Client: The target is an ACT domain-containing protein from Salinisphaera: MPMNDSPLHTINCRMQPEPAALERVLQVVRKRGFAIERFGAEHEAGQLRIRLSCSGRRCPHMLRAQLNKLCGMESVCLTPSVATASNERLPGALQVQPAV

The starting nanobody, numbered sequentially along the chain, is: QVQLQESGGGLVQAGGSLRLSCAASGNILLIIGMGWYRQAPGKERELVASILILGDTRYADSVKGRFTISRDNAKNTVYLQMNSLKPEDTAVYYCAAAAYSYSGPVYFSWDNFDYWGQGTQVTVSS

Computed backbone of the complex, before any changes:
Amino acid sequence: MPMNDSPLHTINCRMQPEPAALERVLQVVRKRGFAIERFGAEHEAGQLRIRLSCSGRRCPHMLRAQLNKLCGMESVCLTPSVATASNERLPGALQVQPAV
Amino acid sequence: QVQLQESGGGLVQAGGSLRLSCAASGNILLIIGMGWYRQAPGKERELVASILILGDTRYADSVKGRFTISRDNAKNTVYLQMNSLKPEDTAVYYCAAAAYSYSGPVYFSWDNFDYWGQGTQVTVSS
């Protein structure tokens, strides 16, 4: 039975492109007890757009609420996930996991 | 363009220690993650350790407890402290990094990095 079977969450953020915006988003995720699994970020139409996958047993709606409080945050959406962490081994033993 | 330069490799006796360094240079706005891979003769390249900009780390099981990854964000440099070395640790060690610029997209995962160094040889004799 896997010991590191935390649910996987996908979060999409749109926010003002400030110098440390991405770092602040990642900091909130970490401070709320979620492990960062992968992310992508890009500038589009005057916005910074971030797609983030993280794992953790805490409620992801609390994370969404905290992210919405960041200065310059315009929207935060949880994306329904077709994959869960229950069927994938998460790092604690370094297991190579393809990012998608 | 980002360039990675490894240093600190060499020959060491089993049970010994070695510290690898990797400095990133070039047109860098932000290094989001850095890591070390290794490739032994006749084997596939494998992830050894990686570190995210905020300090989160991950290690291969084979090195956990013996190796420590750390970084100096001000110098865009990552270190791998290797203790209790074994002959099985003999390999070419490669530095890897994910770098972000505000003008383009960035992607990060623990097992896939955008930029790679040339490698440094570590040889552990019995």

Consultant: Every structure and outcome here is computed, so each verdict reflects a prediction and not a laboratory measurement.

Client: The first round is S109T, in the binder's CDR3. The starting design has no reliable placement on the target, so Ser109 has no known partners. What happens?

Consultant: The modelled interface is essentially unchanged. Threonine adds a methyl group and keeps the hydroxyl, and the binder's position remains uncertain. The starting design stays as the current lead.

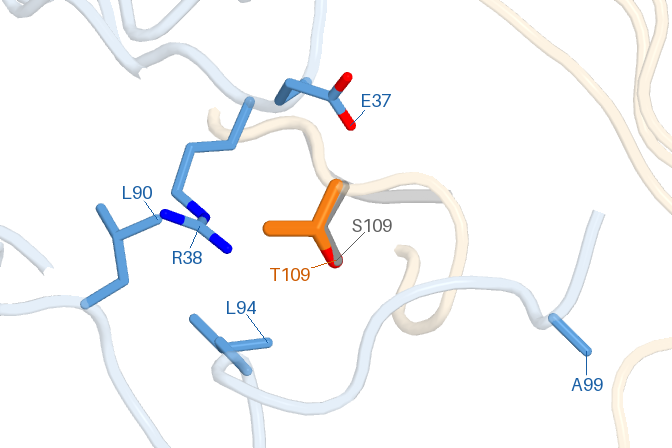
S109T near target Glu37, Arg38 and Leu94, with the old side chain in gray, the new one in orange and target residues in blue. The close-ups each come from a single predicted structure, whose polar contacts are dashed; only those that persist from model to model count as bonds in the text.

Client: What about D111S? Binder Asp111, also in CDR3, likewise has no dependable contacts.

Consultant: Again the modelled interface holds about level. Removing this negative charge does not settle the binder anywhere, and the mutation is left behind.

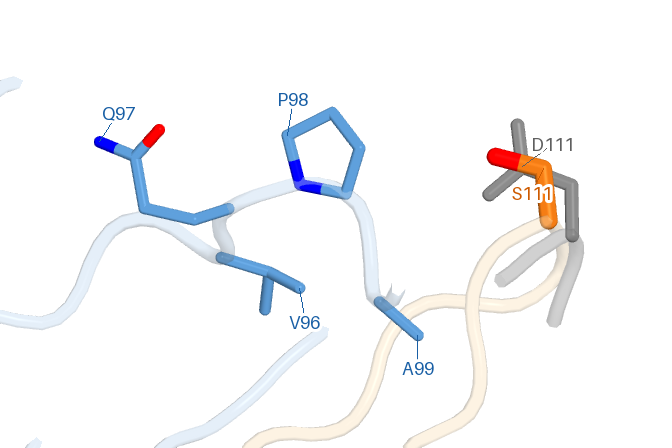
D111S, with target Val96, Gln97, Pro98 and Ala99.

Client: Next is V106F, at another CDR3 position with no established partner.

Consultant: The modelled interface improves, and the binder now takes up a definite position. Its Phe106 rests against target Phe39 and forms a backbone-to-backbone hydrogen bond with target Ala41. Both lie in a strand, so the larger ring probably supplies a hydrophobic anchor that helps CDR3 line up alongside it. This becomes the current lead.

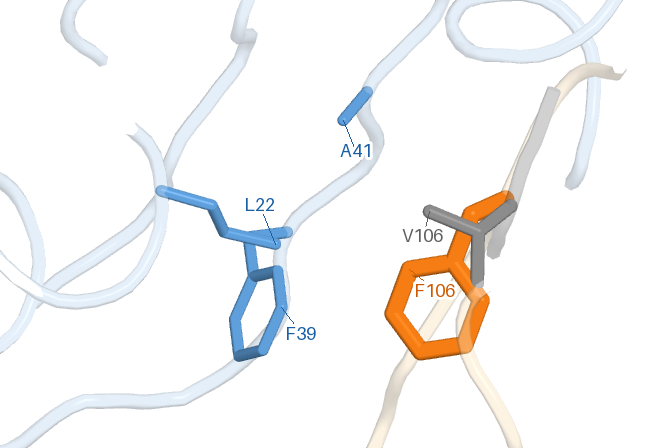
V106F, with target Leu22, Phe39 and Ala41.

Client: In that lead, binder Tyr102 in CDR3 lies against target Pro19 and His43. It hydrogen-bonds to the backbone of Pro19, and its own backbone bonds to His43. How does Y102P fare?

Consultant: Here the modelled interface deteriorates. Pro102 only grazes target His43, and both hydrogen bonds are gone. Proline has neither a hydroxyl nor a backbone NH, which probably matters while this position is making those bonds. Tyr102 stays.

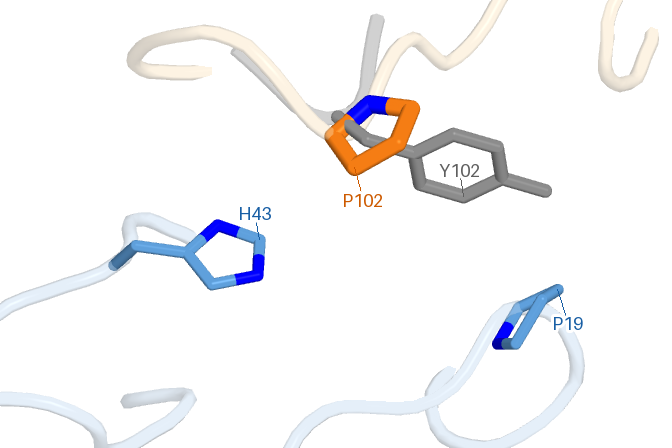
Y102P, with target Pro19 and His43.

Client: Binder Trp110, further along CDR3, hydrogen-bonds to the backbone of target Ile36 and leans on target Glu37. What does W110R do?

Consultant: The modelled interface deteriorates sharply, and the binder can no longer be placed with confidence. Arginine might seem a natural partner for a glutamate, but tryptophan offers a broad, rigid surface with a hydrogen-bond donor fixed in it. A flexible, charged chain apparently cannot replace that, so the lead keeps Trp110.

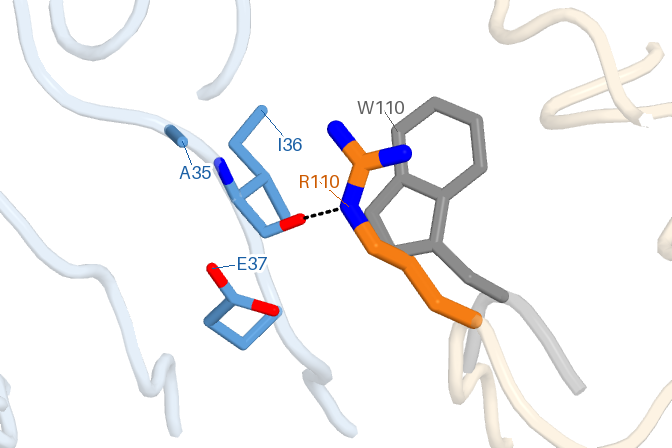
W110R, with target Ala35, Ile36 and Glu37.

Client: And F108L? Binder Phe108, in CDR3, sits against target Phe39, and their backbones share a hydrogen bond.

Consultant: There is a large deterioration in the modelled interface, with no trustworthy binding position left. Leucine is still hydrophobic and could make the same backbone bond, so the likely loss is the size and flat face of the aromatic ring. The mutation is dropped.

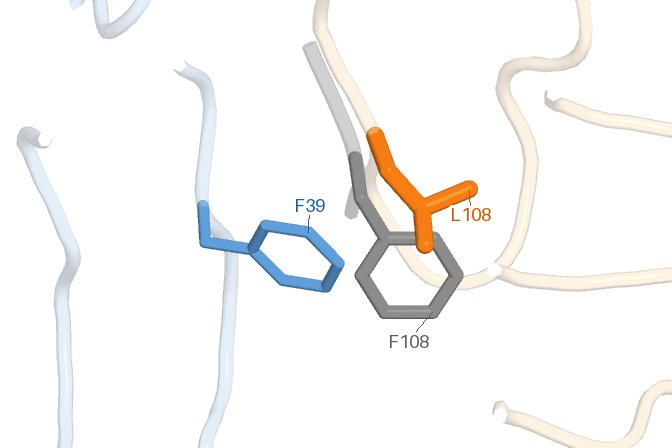
F108L, with target Phe39.

Client: In the binder's CDR2, Asp56 lies against Arg30 of a target helix and forms a salt bridge with it. What comes of D56G?

Consultant: The modelled interface deteriorates, and the binder's placement becomes uncertain. Glycine removes both the charge and the side-chain surface, and it loosens the backbone. Any of these could be responsible. Asp56 is retained.

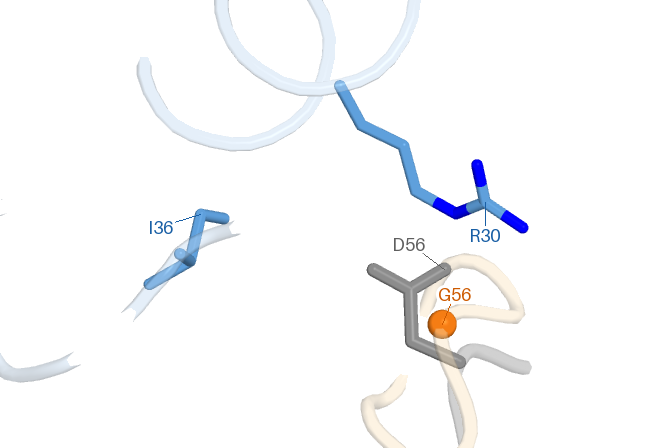
D56G, with target Arg30 and Ile36.

Client: Suppose that same salt-bridging aspartate changes to leucine, D56L?

Consultant: With leucine too, the modelled interface deteriorates and no clear arrangement emerges. Leucine has a branched shape much like aspartate's but no charge. Taken with glycine, this suggests that pairing with the positive charge of target Arg30 is what counts. The lead is unchanged.

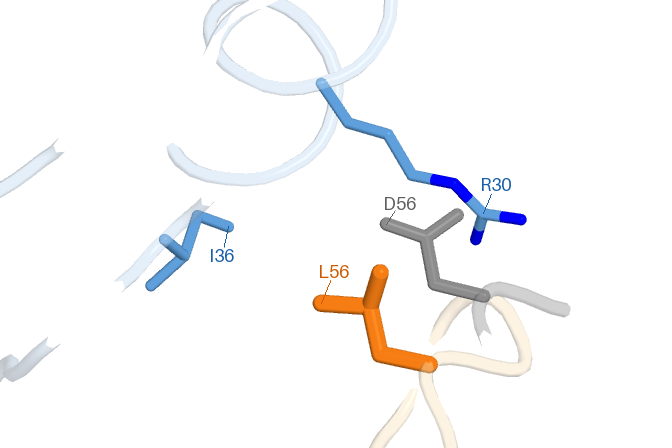
D56L, with target Arg30 and Ile36.

Client: Back to binder Trp110, with its bond to the target's Ile36 backbone and its contact with Glu37. How about W110K?

Consultant: The modelled interface deteriorates severely, leaving the binder without a dependable position. Neither lysine nor arginine substitutes for tryptophan, despite the nearby acidic residue. That strengthens the inference that the ring's shape and well-aimed NH matter more here than positive charge. Trp110 remains.

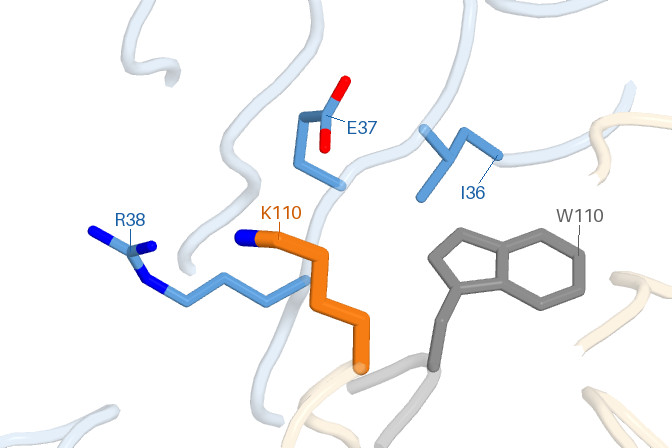
W110K, with target Ile36, Glu37 and Arg38.

Client: Binder Leu52, in CDR2, touches target Ile36. What is the result of L52F?

Consultant: This round the modelled interface improves. Phe52 keeps the contact with target Ile36 and also reaches Leu26 and Phe39, so the larger ring seems to fill more of the hydrophobic patch between helix and strand. Binder Arg58 loses a hydrogen bond to the target's Ile36 backbone, but the net effect is favorable. L52F joins V106F in the current lead.

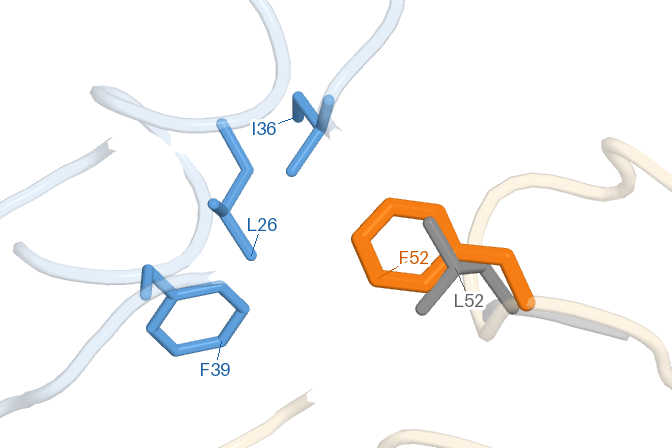
L52F, with target Leu26, Ile36 and Phe39.

Client: Nearby in CDR2, binder Leu54 nestles against Leu26, Gln27 and Arg30 on the target helix. What does L54P do?

Consultant: The modelled interface deteriorates greatly, and the prediction no longer settles on a placement. Proline has less reach than leucine and restricts the backbone, so it may both give up the helix contacts and distort the loop. The lead keeps Leu54.

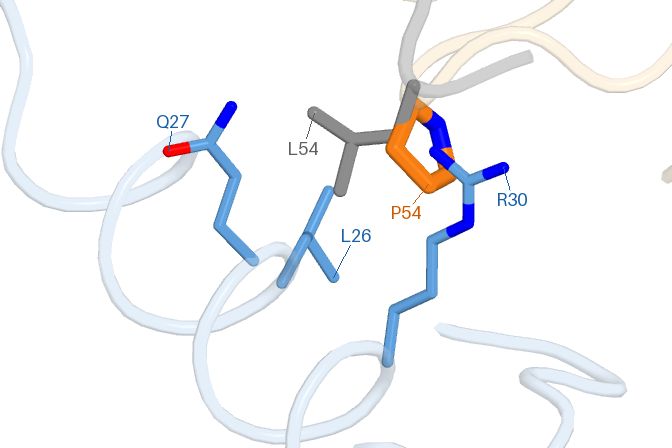
L54P, with target Leu26, Gln27 and Arg30.

Client: Now R58K and Y102P together. Binder Arg58, in CDR2, forms a salt bridge with target Glu37, while binder Tyr102 by now only brushes target His43.

Consultant: With this pair, the modelled interface deteriorates steeply. The binder sits differently, Lys58 finds no consistent partner, and Pro102 makes only slight contact with target His43. Binder Tyr100 gains a contact with target Ala41, while binder Phe52 loses target Leu26.

Lysine keeps the charge but lacks arginine's reach and forked tip, which may explain the missing salt bridge. However, Y102P was unfavorable alone in an earlier lead, so the blame cannot go to R58K alone. Neither mutation is kept from this round.

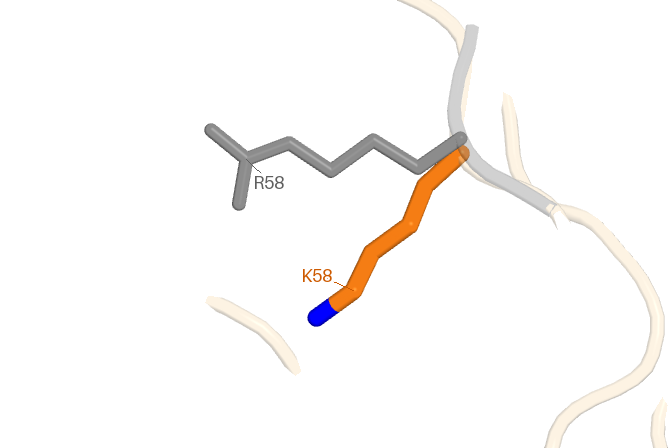
R58K, with the old binder laid onto the new pose and no target residue close enough to be drawn.

Client: Binder Ile53, in CDR2, has no persistent contact with the target. What about I53F?

Consultant: The modelled interface improves. Phe53 reaches Glu23 and Leu26 on the target helix, and the binder adjusts its position. Binder Phe52 trades target Leu26 for Arg30, and binder Pro105 loses contact with target Glu42. The longer aromatic side chain probably spans a gap that isoleucine could not. The current lead now carries V106F, L52F and I53F.

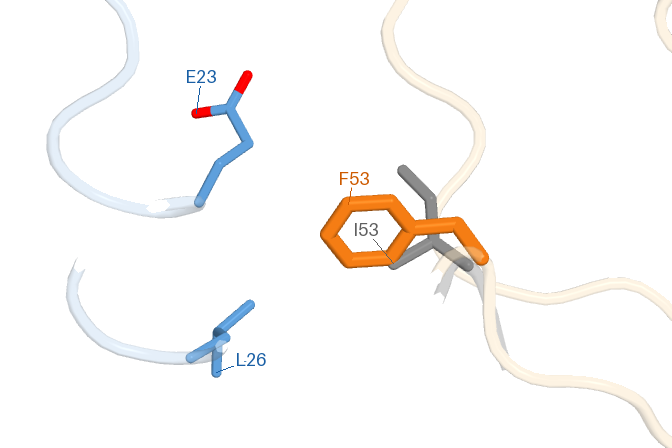
I53F, with target Glu23 and Leu26.

Client: In this lead, binder Phe108 still has its side-chain contact and backbone bond with target Phe39. How does F108L fare in this setting?

Consultant: As before, the modelled interface deteriorates heavily and the binder loses its defined position. The added CDR2 contacts do not compensate, which suggests that the design still depends on a large ring here. Phe108 stays.

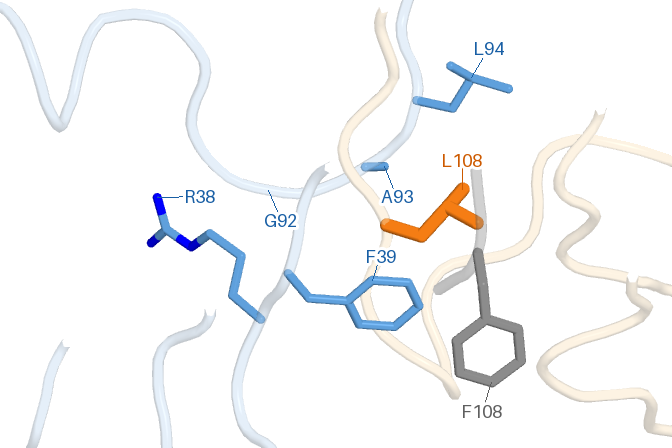
F108L, with target Arg38, Phe39 and Leu94 among the residues drawn.

Client: And F108E, replacing that same ring beside target Phe39 with an acid?

Consultant: The deterioration in the modelled interface is again large, with no reliable placement. Target Arg38 is nearby, but the prospect of a charge pair does not rescue the design. Glutamate lacks the ring and would probably be costly to bury against a phenylalanine. It is not carried forward.

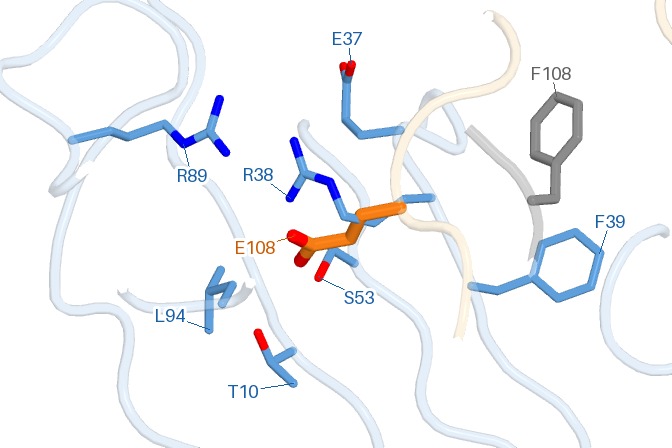
F108E, with the variant laid onto the earlier design's pose and target Glu37, Arg38 and Phe39 among the residues drawn.

Client: What about Y102P together with F108W? Binder Tyr102 now just skims target Glu23 and His43, and binder Phe108 keeps its contact and backbone bond with target Phe39.

Consultant: The modelled interface improves, and both mutations enter the current lead. Trp108 preserves both interactions with target Phe39 and extends to Arg38, while Pro102 settles against target His43. Binder Phe52 loses its contacts with target Arg30 and Phe39.

A larger aromatic at 108 fits the poor showing of leucine and glutamate. Proline may be tolerated now because Tyr102 no longer has hydrogen bonds to lose, though that was also true when it accompanied R58K. Neither mutation is tested alone in this lead, so the credit belongs to the pair.

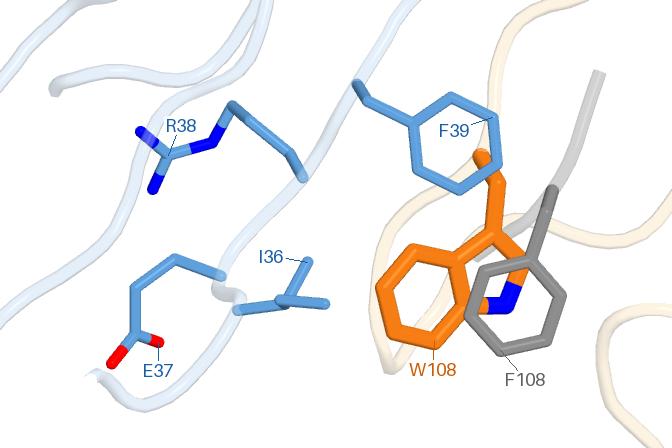
F108W, with target Ile36, Glu37, Arg38 and Phe39.

Client: Which design comes out best overall?

Consultant: The one combining L52F, I53F, Y102P, V106F and F108W. Its modelled interface is greatly improved over the start and is predicted with confidence, though whether it really binds is unknown.

Its sequence is: QVQLQESGGGLVQAGGSLRLSCAASGNILLIIGMGWYRQAPGKERELVASIFFLGDTRYADSVKGRFTISRDNAKNTVYLQMNSLKPEDTAVYYCAAAAYSPSGPFYWSWDNFDYWGQGTQVTVSS

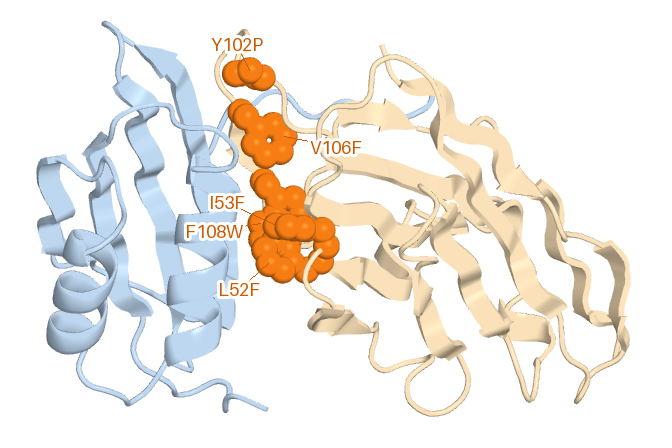
The whole final complex, with the target in pale blue, the binder in pale orange and side chains that differ from the start as orange spheres.

Client: So what does this target want from a binder?

Consultant: The predictions favor an aromatic-rich CDR3 running along the target strand from Ile36 to Ala41. Binder Phe106 and Trp108 make backbone hydrogen bonds with target Ala41 and Phe39, and their rings gather around Phe39 together with binder Tyr107 and Ile32, although those two are never varied. Binder Trp110 adds a ring against target Glu37 and a hydrogen bond to the Ile36 backbone.

In CDR2, they favor bulky hydrophobic side chains: Phe52 against target Ile36, and Phe53 and Leu54 against the helix around target Leu26. Two charge pairs accompany these, binder Asp56 with target Arg30 and binder Arg58 with target Glu37, with firmer evidence for the first.

They disfavor a smaller or acidic side chain at binder position 108, flexible positive ones at 110, loss of the acid at 56 and proline at 54. Proline at 102 depends on its setting, and is favored only alongside Trp108 in the final design.